Scientist: How can a nanobody grip a surface where glycines leave strand backbone exposed among aromatic rings and acidic side chains? That is the problem at this site on a Knr4/Smi1-like domain-containing protein from Bacteroidota.

The target sequence is: MKVNEVIDLIKSTYPDSWFKEVNQEWIKEIESKYSELPKNLKTLYNQLGYGGIGPSHYAIHVLMEPEEIYDPLTAKELAGKLIVGDDFAGCCYAYDTQDNWQFGYIEHTGEFESLEGVYSDFIDFLRALATNEKE

The starting nanobody is: QVQLQESGGGLVQAGGSLRLSCAASGRTSSIFSMGWFRQAPGKEREFVAAINWRVGSTNYADSVKGRFTISRDNAKNTVYLQMNSLKPEDTAVYYCAAKVFLGRGGFEDYWGQGTQVTVSS

Backbone model:
């Protein structure tokens, strides 16, 4: 499913979502500090932005650094993992910029686990989130 | 900064009702949502209910659907949790939470100190 189709699915499934435009200077800073973003992620930020899906179903972040979220010891262990979302319950989805932007998640315990073979990227996770709401 | 103050907890018999309140103060202009979480002794914190601050749509954990109702008063920056048909399994510390937009991108989460709810059998 293409990024624009996932965006349309999110908006139709969660009409009470609330999104804001992404600060492009922050994207440039991240690419300067780490490396170029995956193409689908850039497209998501450019066409959707960041914000909240539903009343509290999911929050989309703009590549938050671990120091912004975790205690200093946990943040040091998570160096290079950039947060793209959270489930409002303490688990975060992230990319590992030091391992080819591998998609994964960080449990509330602060350990990163790869989602290779489960979701191809954050956009694929968002598609699954929006599809599963249709009970 | 946002500060959250819970009230309304206490001891109640099974089948009874309680109403929790959470007042937000400080920089409340960018609140996206407010909600309730709970944590029983020896268990992980779990989601209970949330309300979208702008439109008032709600979301509930399956374990409380039909028994709990979340509501808001935007003029007072306050959220309420009406808890009916309480069970001993609802015994927990209930935490108010707010998710607030960051201007740079993302959210900041704020938590209250919690209020104890004890349901006796």
């Amino acid at each position: 499913m293409k990024v624009n189709e996932v965006i349309d699915l999110i908006k139709s499934t969660y009409p009470d979502s609330w999104f804001k435009e992404v600060n492009q200077e922050w994207i440039k800073e991240i690419e300067s500090k780490y490396s170029e973003l995956p193409k689908n992620l850039k497209t998501l930020y450019n066409q959707l932005g960041y914000g909240g899906i539903g009343p509290s179903h999911y929050a989309i972040h703009v590549l938050m650094e671990p120091e912004e979220i975790y205690d200093p010891l946990t943040a040091k262990e998570l160096a290079g993992k950039l947060i793209v979302g959270d489930d409002f319950a303490g688990c975060c989805y992230a990319y590992d910029t030091q391992d080819n932007w591998q998609f994964g998640y960080i449990e509330h315990t602060g350990e990163f686990e790869s989602l290779e073979g489960v979701y191809s990227d954050f956009i694929d996770f968002l598609r699954a989130l929006a599809t599963n709401e249709k009970e | 900064q946002v500060q959250l103050q819970e009230s309304g907890g206490g001891l109640v018999q099974a089948g009874g009702s309680l109403r929790l309140s959470c007042a937000a103060s400080g920089r409340t202009s960018s609140i996206f949502s407010m909600g309730w979480f709970r944590q029983a002794p020896g268990k992980e914190r779990e989601f209970v209910a949330a309300i979208n601050w702008r439109v008032g749509s709600t979301n509930y954990a399956d374990s409380v659907k039909g028994r709990f109702t979340i509501s808001r008063d935007n003029a007072k920056n306050t959220v309420y949790l009406q808890m009916n048909s309480l069970k001993p399994e609802d015994t927990a510390v209930y935490y108010c939470a707010a998710k607030v937009f960051l201007g740079r991108g993302g959210f900041e989460d704020y938590w209250g100190q919690g209020t104890q709810v004890t349901v006796s059998s």

Colleague: The structures here are modeled, so every effect on binding is a prediction rather than a measurement. Numbering runs sequentially along each chain, not by an antibody scheme, and all mutations are in the binder.

Scientist: What does p.Phe32Tyr do in CDR1?

Colleague: Computed binding goes up, making this design the current lead. The ring still rests against target Trp18 and Gly52, and now reaches Gly54 and Phe88. Tyrosine also hydrogen-bonds to the backbone of target Gly52 and Gly54, suggesting that its hydroxyl suits main chain left accessible by glycine.

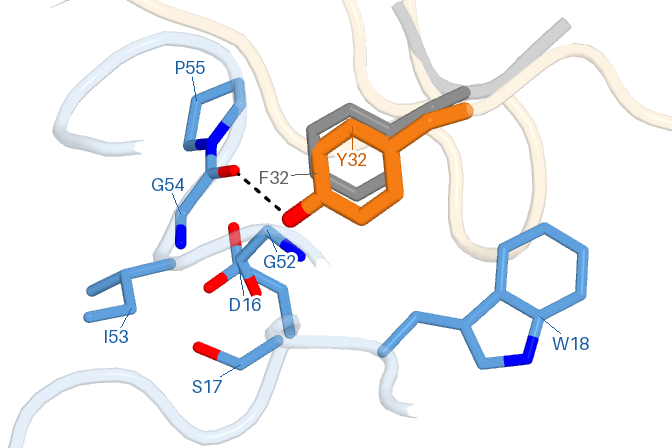
The p.Phe32Tyr site, with the old side chain gray, the new one orange, and target residues including Trp18, Gly52 and Gly54 blue. Only one of the repeated predictions is pictured each time, with dashes for its possible hydrogen bonds; the text goes by what most predictions agree on, which may be fewer bonds.

Scientist: And p.Ser33Gly with p.Phe101Tyr?

Colleague: The pair is computed to be strongly unfavorable, with no reliable binding arrangement. In the current lead, Ser33 hydrogen-bonds to target Pro55's backbone, while Phe101 in CDR3 lies against target Trp18, Lys20, Tyr50 and Gly51. Either removing the serine hydroxyl or crowding a new one into that patch could be responsible.

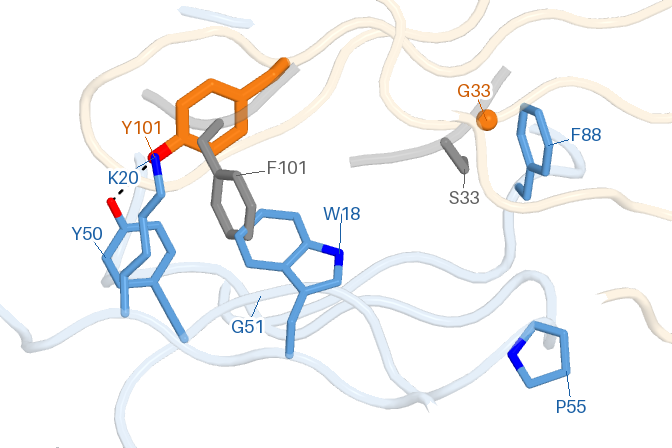
Mutations p.Ser33Gly and p.Phe101Tyr with target Trp18, Tyr50 and Pro55.

Scientist: What about p.Tyr32His, p.Asn52His and p.Asn59His together?

Colleague: Computed binding goes down sharply, and the complex becomes uncertain. In CDR2, Asn52 hydrogen-bonds to target Asp16's backbone and Asn59 to target Ser56. Histidine probably cannot reproduce the geometry of those amides or the reach of Tyr32, though the effects are inseparable.

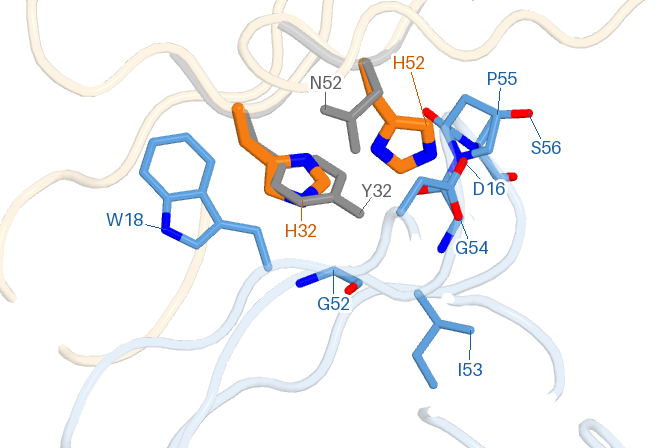
Mutations p.Tyr32His and p.Asn52His, overlaid on the earlier pose, with target Asp16, Gly52 and Gly54.

Scientist: How do p.Ala50Tyr and p.Phe107Tyr fare?

Colleague: They are computed to be very unfavorable, leaving the nanobody without a dependable placement. Binder Ala50 just grazes target Pro55 and Ser56, where a ring may not fit. Binder Phe107 covers target Gly51, Gly52, Ala59 and His61, where an added hydroxyl might lack a partner.

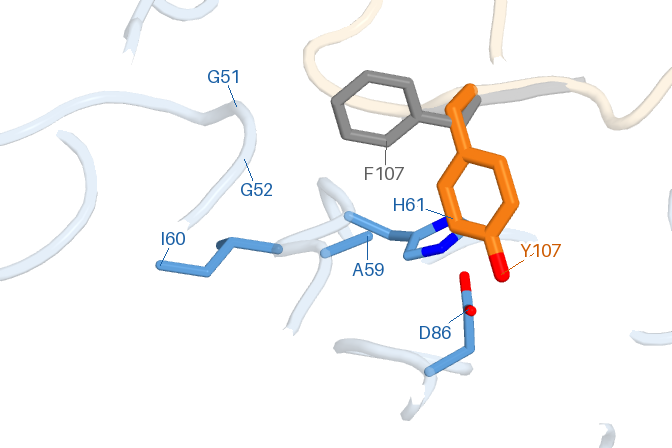
Mutation p.Phe107Tyr, overlaid on the earlier pose, with target Gly51, Ala59 and His61.

Scientist: What happens with p.Lys99Asp and p.Phe107Ile in CDR3?

Colleague: Computed binding goes far down, and no trustworthy pose emerges. Binder Lys99 touches target Ala59 and Phe88 and forms a salt bridge with Asp86. Aspartate could turn that attraction into repulsion, while beta-branched isoleucine may fill the phenylalanine's space poorly.

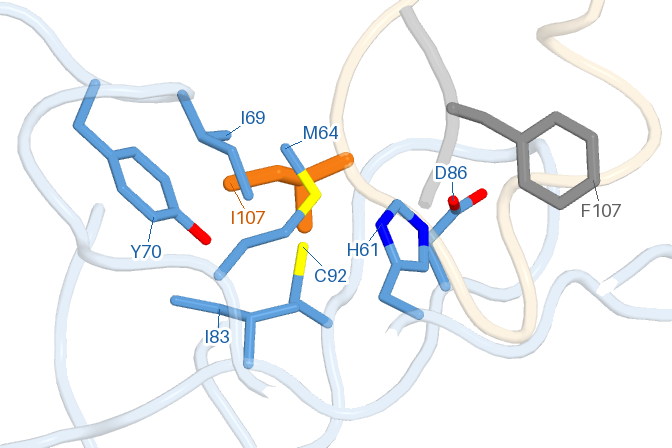
Mutation p.Phe107Ile, overlaid on the earlier pose, with target His61, Met64 and Asp86.

Scientist: And p.Gly106Leu with p.Phe107Leu?

Colleague: This design is computed to be unfavorable. Leu106 meets target Met64, and Leu107 keeps target Gly51 and Ala59, losing the packing against Gly52 and His61 but making a backbone hydrogen bond to His61. Binder Phe37, Glu44 and Gly105 also gain contacts, so the contacts do not readily explain the decline.

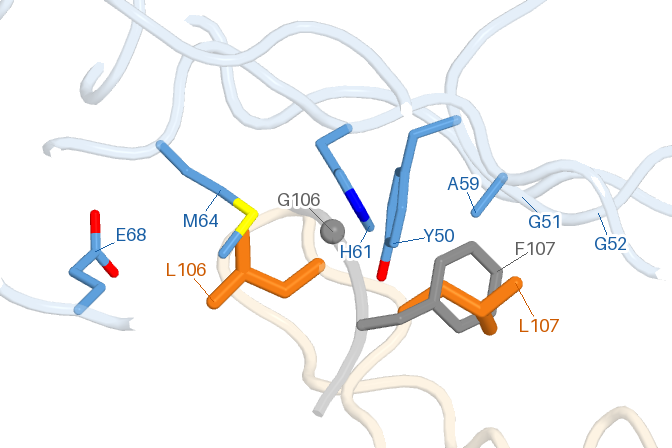
Mutations p.Gly106Leu and p.Phe107Leu with target Ala59, His61 and Met64.

Scientist: What comes of p.Phe101Tyr plus p.Arg104Glu?

Colleague: Computed binding goes down steeply, with the docking unresolved. Binder Arg104 forms a salt bridge with target Glu68, so glutamate would probably set like charges together. Tyr101 may contribute too, since it also appears in the design with Gly33.

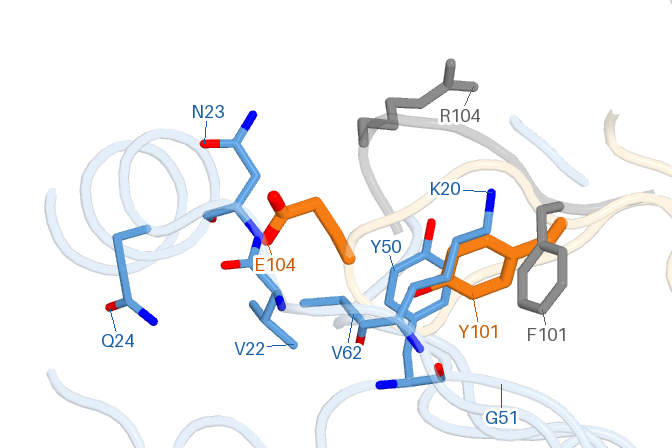
Mutations p.Phe101Tyr and p.Arg104Glu, overlaid on the earlier pose, with target Lys20, Tyr50 and Val62.

Scientist: How about p.Tyr32Gln, p.Phe101Tyr and p.Gly105Arg?

Colleague: The combination is computed to be highly unfavorable and gives no credible complex. Glutamine removes the ring lying against target Trp18, tyrosine alters another contact with that residue, and arginine adds bulk near target Tyr50, Val62 and Met64. Any of these could matter.

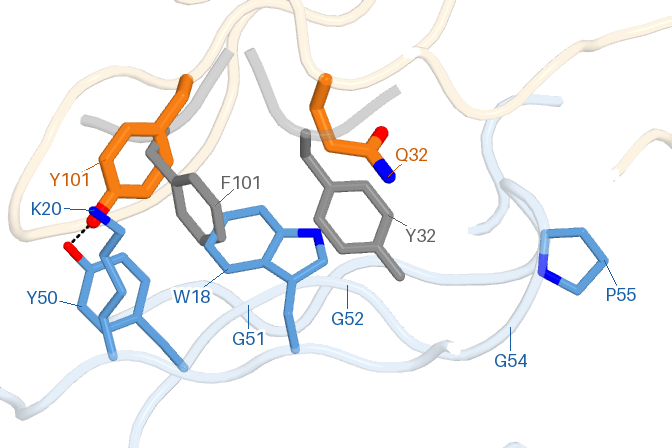
Mutations p.Tyr32Gln and p.Phe101Tyr with target Trp18, Tyr50 and Gly54.

Scientist: What do p.Thr58Asp and p.Arg104His do?

Colleague: Computed binding goes down. Binder position 58 only skims target Pro55 either way, while His104 replaces the salt bridge to target Glu68 with a hydrogen bond, plausibly a poorer match for a carboxylate. Binder Gly105 gains a backbone bond to target Val62, but binder Phe47 and Arg54 lose contacts with target Ser56 and Ser17, respectively.

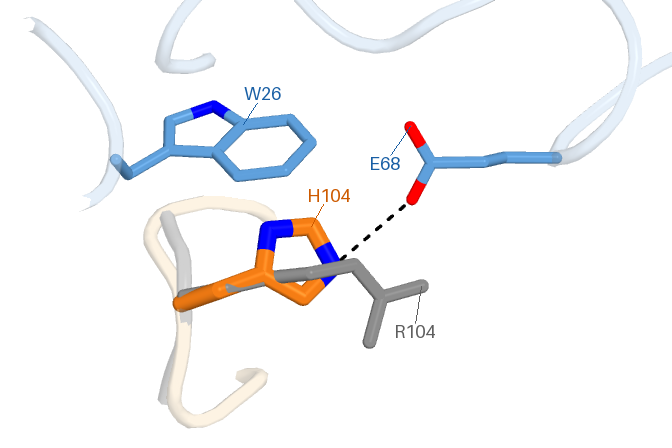
Mutation p.Arg104His with target Trp26 and Glu68.

Scientist: And p.Gly105Arg alone?

Colleague: By itself it is computed to be strongly unfavorable, with no settled pose. The glycine only brushes target Tyr50, Val62 and Met64, but light contact need not mean spare room. It may let CDR3 bend or approach closely in a way that a side chain prevents.

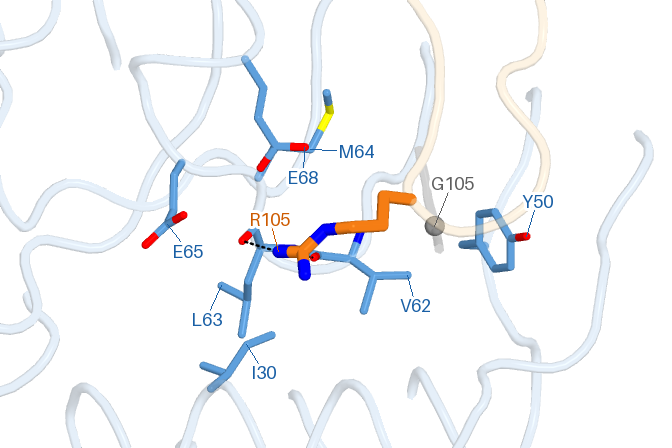
Mutation p.Gly105Arg with target Tyr50, Val62 and Met64.

Scientist: What about p.Gly105Gln with p.Gly106Pro?

Colleague: Computed binding goes down greatly, and the new contacts cannot be trusted. Both glycines sit lightly against the target around Val62 and Met64. Glutamine adds bulk and proline restricts the backbone, so either might distort the loop.

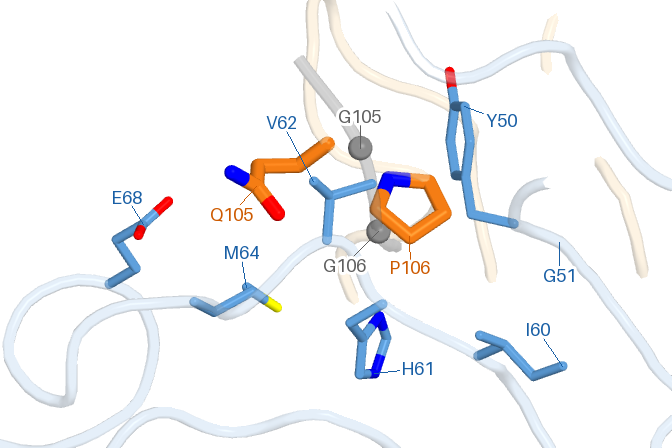
Mutations p.Gly105Gln and p.Gly106Pro with target His61, Val62 and Met64.

Scientist: And p.Phe101Val with p.Gly105Leu?

Colleague: That pair is computed to be very unfavorable, again without a reliable fit. Valine probably cannot span target Trp18, Lys20 and Tyr50 as the ring does. Charged, polar and nonpolar replacements for binder Gly105 all accompany large losses, which suggests a constraint of shape.

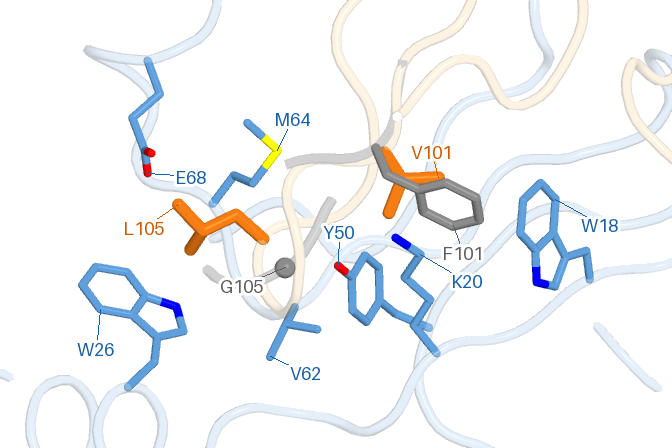
Mutations p.Phe101Val and p.Gly105Leu, overlaid on the earlier pose, with target Trp18, Tyr50 and Val62.

Scientist: How does p.Lys99Leu with p.Phe107Leu fare?

Colleague: Computed binding goes up, and both join Tyr32 in the current lead. Leu99 keeps target Phe88 but gives up Ala59 and the Asp86 salt bridge. Leu107 sits against target Gly51 and Ala59, its backbone bonding to His61. Binder Gly105 gains a main-chain bond with target Val62, and binder Asp109 meets target Phe88, although some contacts with target Pro55 and Ser56 disappear. Leu107 also occurs in the unfavorable Leu106 design, so the accompanying mutation seems to matter.

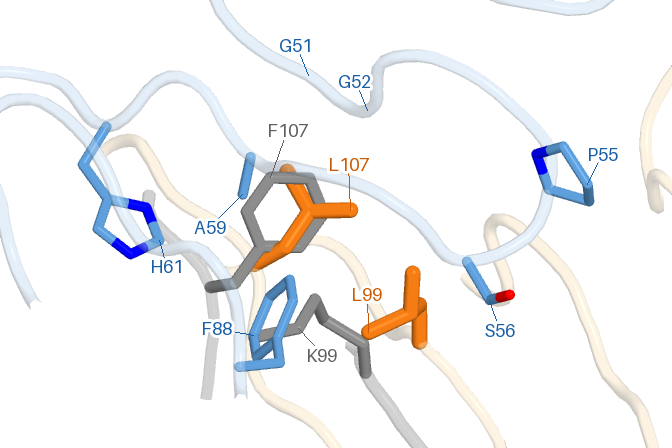
Mutations p.Lys99Leu and p.Phe107Leu with target Ala59, His61 and Phe88.

Scientist: What follows from p.Val55Gly and p.Gly106Asn?

Colleague: They are computed to be favorable and enter the current lead. Binder Val55 has no stable contact, whereas Gly55 grazes target Asp16. Asn106 turns glycine's light touch into packing against target His61 and Met64, a possible source of the gain. Elsewhere the changes are mixed: binder Asn52, for example, trades its hydrogen bond to target Asp16 for packing against Asp16 and Pro55.

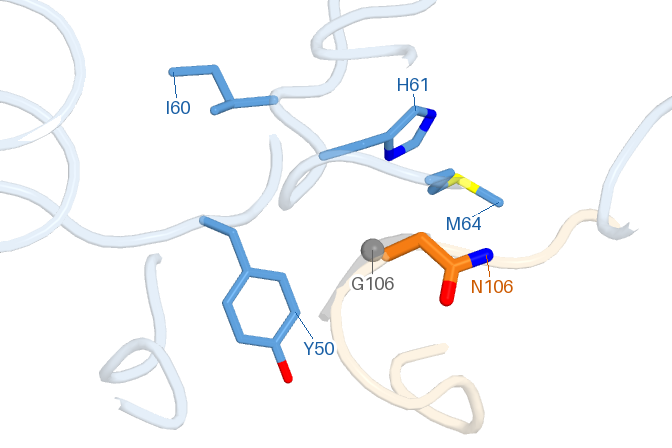
Mutation p.Gly106Asn with target His61 and Met64.

Scientist: What does p.Leu99Gly do?

Colleague: Computed binding goes down sharply, leaving the placement uncertain. Glycine removes the side chain resting on target Phe88. Lysine and leucine both offer that ring a hydrocarbon surface, so glycine may leave a cavity or loosen the base of CDR3.

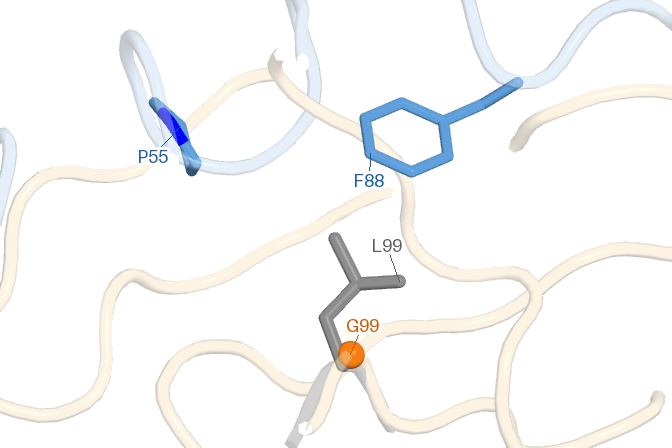
Mutation p.Leu99Gly, overlaid on the earlier pose, with target Pro55 and Phe88.

Scientist: And p.Ser29Asp, p.Ile51Arg and p.Leu102Ser?

Colleague: Together they are computed to be favorable, and the current lead takes all three. Asp29 and Ser102 brush target Trp18 and Tyr50, respectively, where their predecessors have no lasting contact, and position 51 still only skims target Pro55. The benefit may be indirect: binder Asn52 regains its bond to target Asp16's backbone, and binder Arg104 settles against target Met64.

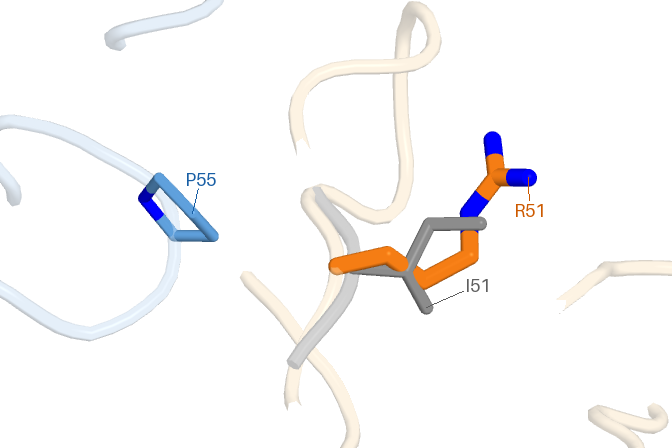
Mutation p.Ile51Arg with target Pro55.

Scientist: Which design is best overall?

Colleague: That one, with computed binding far above the start and a confidently predicted interface. It carries p.Ser29Asp, p.Phe32Tyr, p.Ile51Arg, p.Val55Gly, p.Lys99Leu, p.Leu102Ser, p.Gly106Asn and p.Phe107Leu.

Its sequence is: QVQLQESGGGLVQAGGSLRLSCAASGRTDSIYSMGWFRQAPGKEREFVAARNWRGGSTNYADSVKGRFTISRDNAKNTVYLQMNSLKPEDTAVYYCAALVFSGRGNLEDYWGQGTQVTVSS

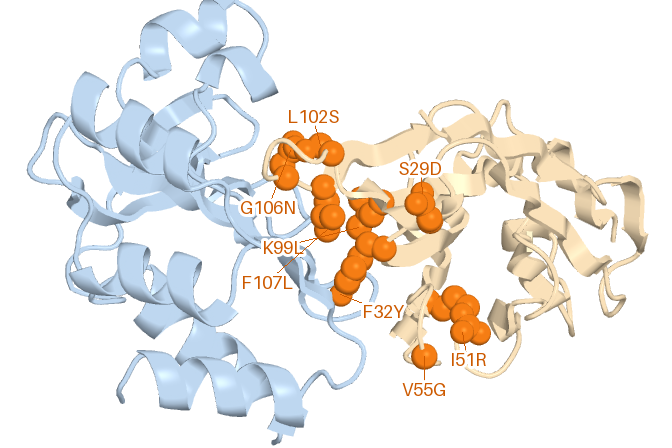
The whole final complex, with the target pale blue, the binder pale orange, and side chains that differ from the start as orange spheres.

Scientist: So what does this target want from a binder?

Colleague: The predictions favor tyrosine at binder position 32, with its ring against target Trp18 and hydrogen bonds to the target backbone from Gly52 to Gly54. This is the only gain traced to a single mutation. Nearby, they favor keeping the binder's small polar Ser33, Asn52, Ser57 and Asn59, which hydrogen-bond to the target loops carrying Asp16, Pro55 and Ser56.

In CDR3, they favor Leu99 against target Phe88, paired with Leu107 over target Gly51 and Ala59. Binder Phe101 supplies a ring for target Trp18 and Tyr50, and binder Arg104 a positive charge for target Glu68. Binder Gly105 bonds backbone to backbone with target Val62, while binder Asn106 meets target His61 and Met64.

The predictions argue most directly against a large side chain at binder position 105 or none at 99. Designs with acids at 99 or 104, tyrosine at 50 or 101, or histidine or glutamine at 32 are also computed to be unfavorable, though those warnings come only from combined mutations.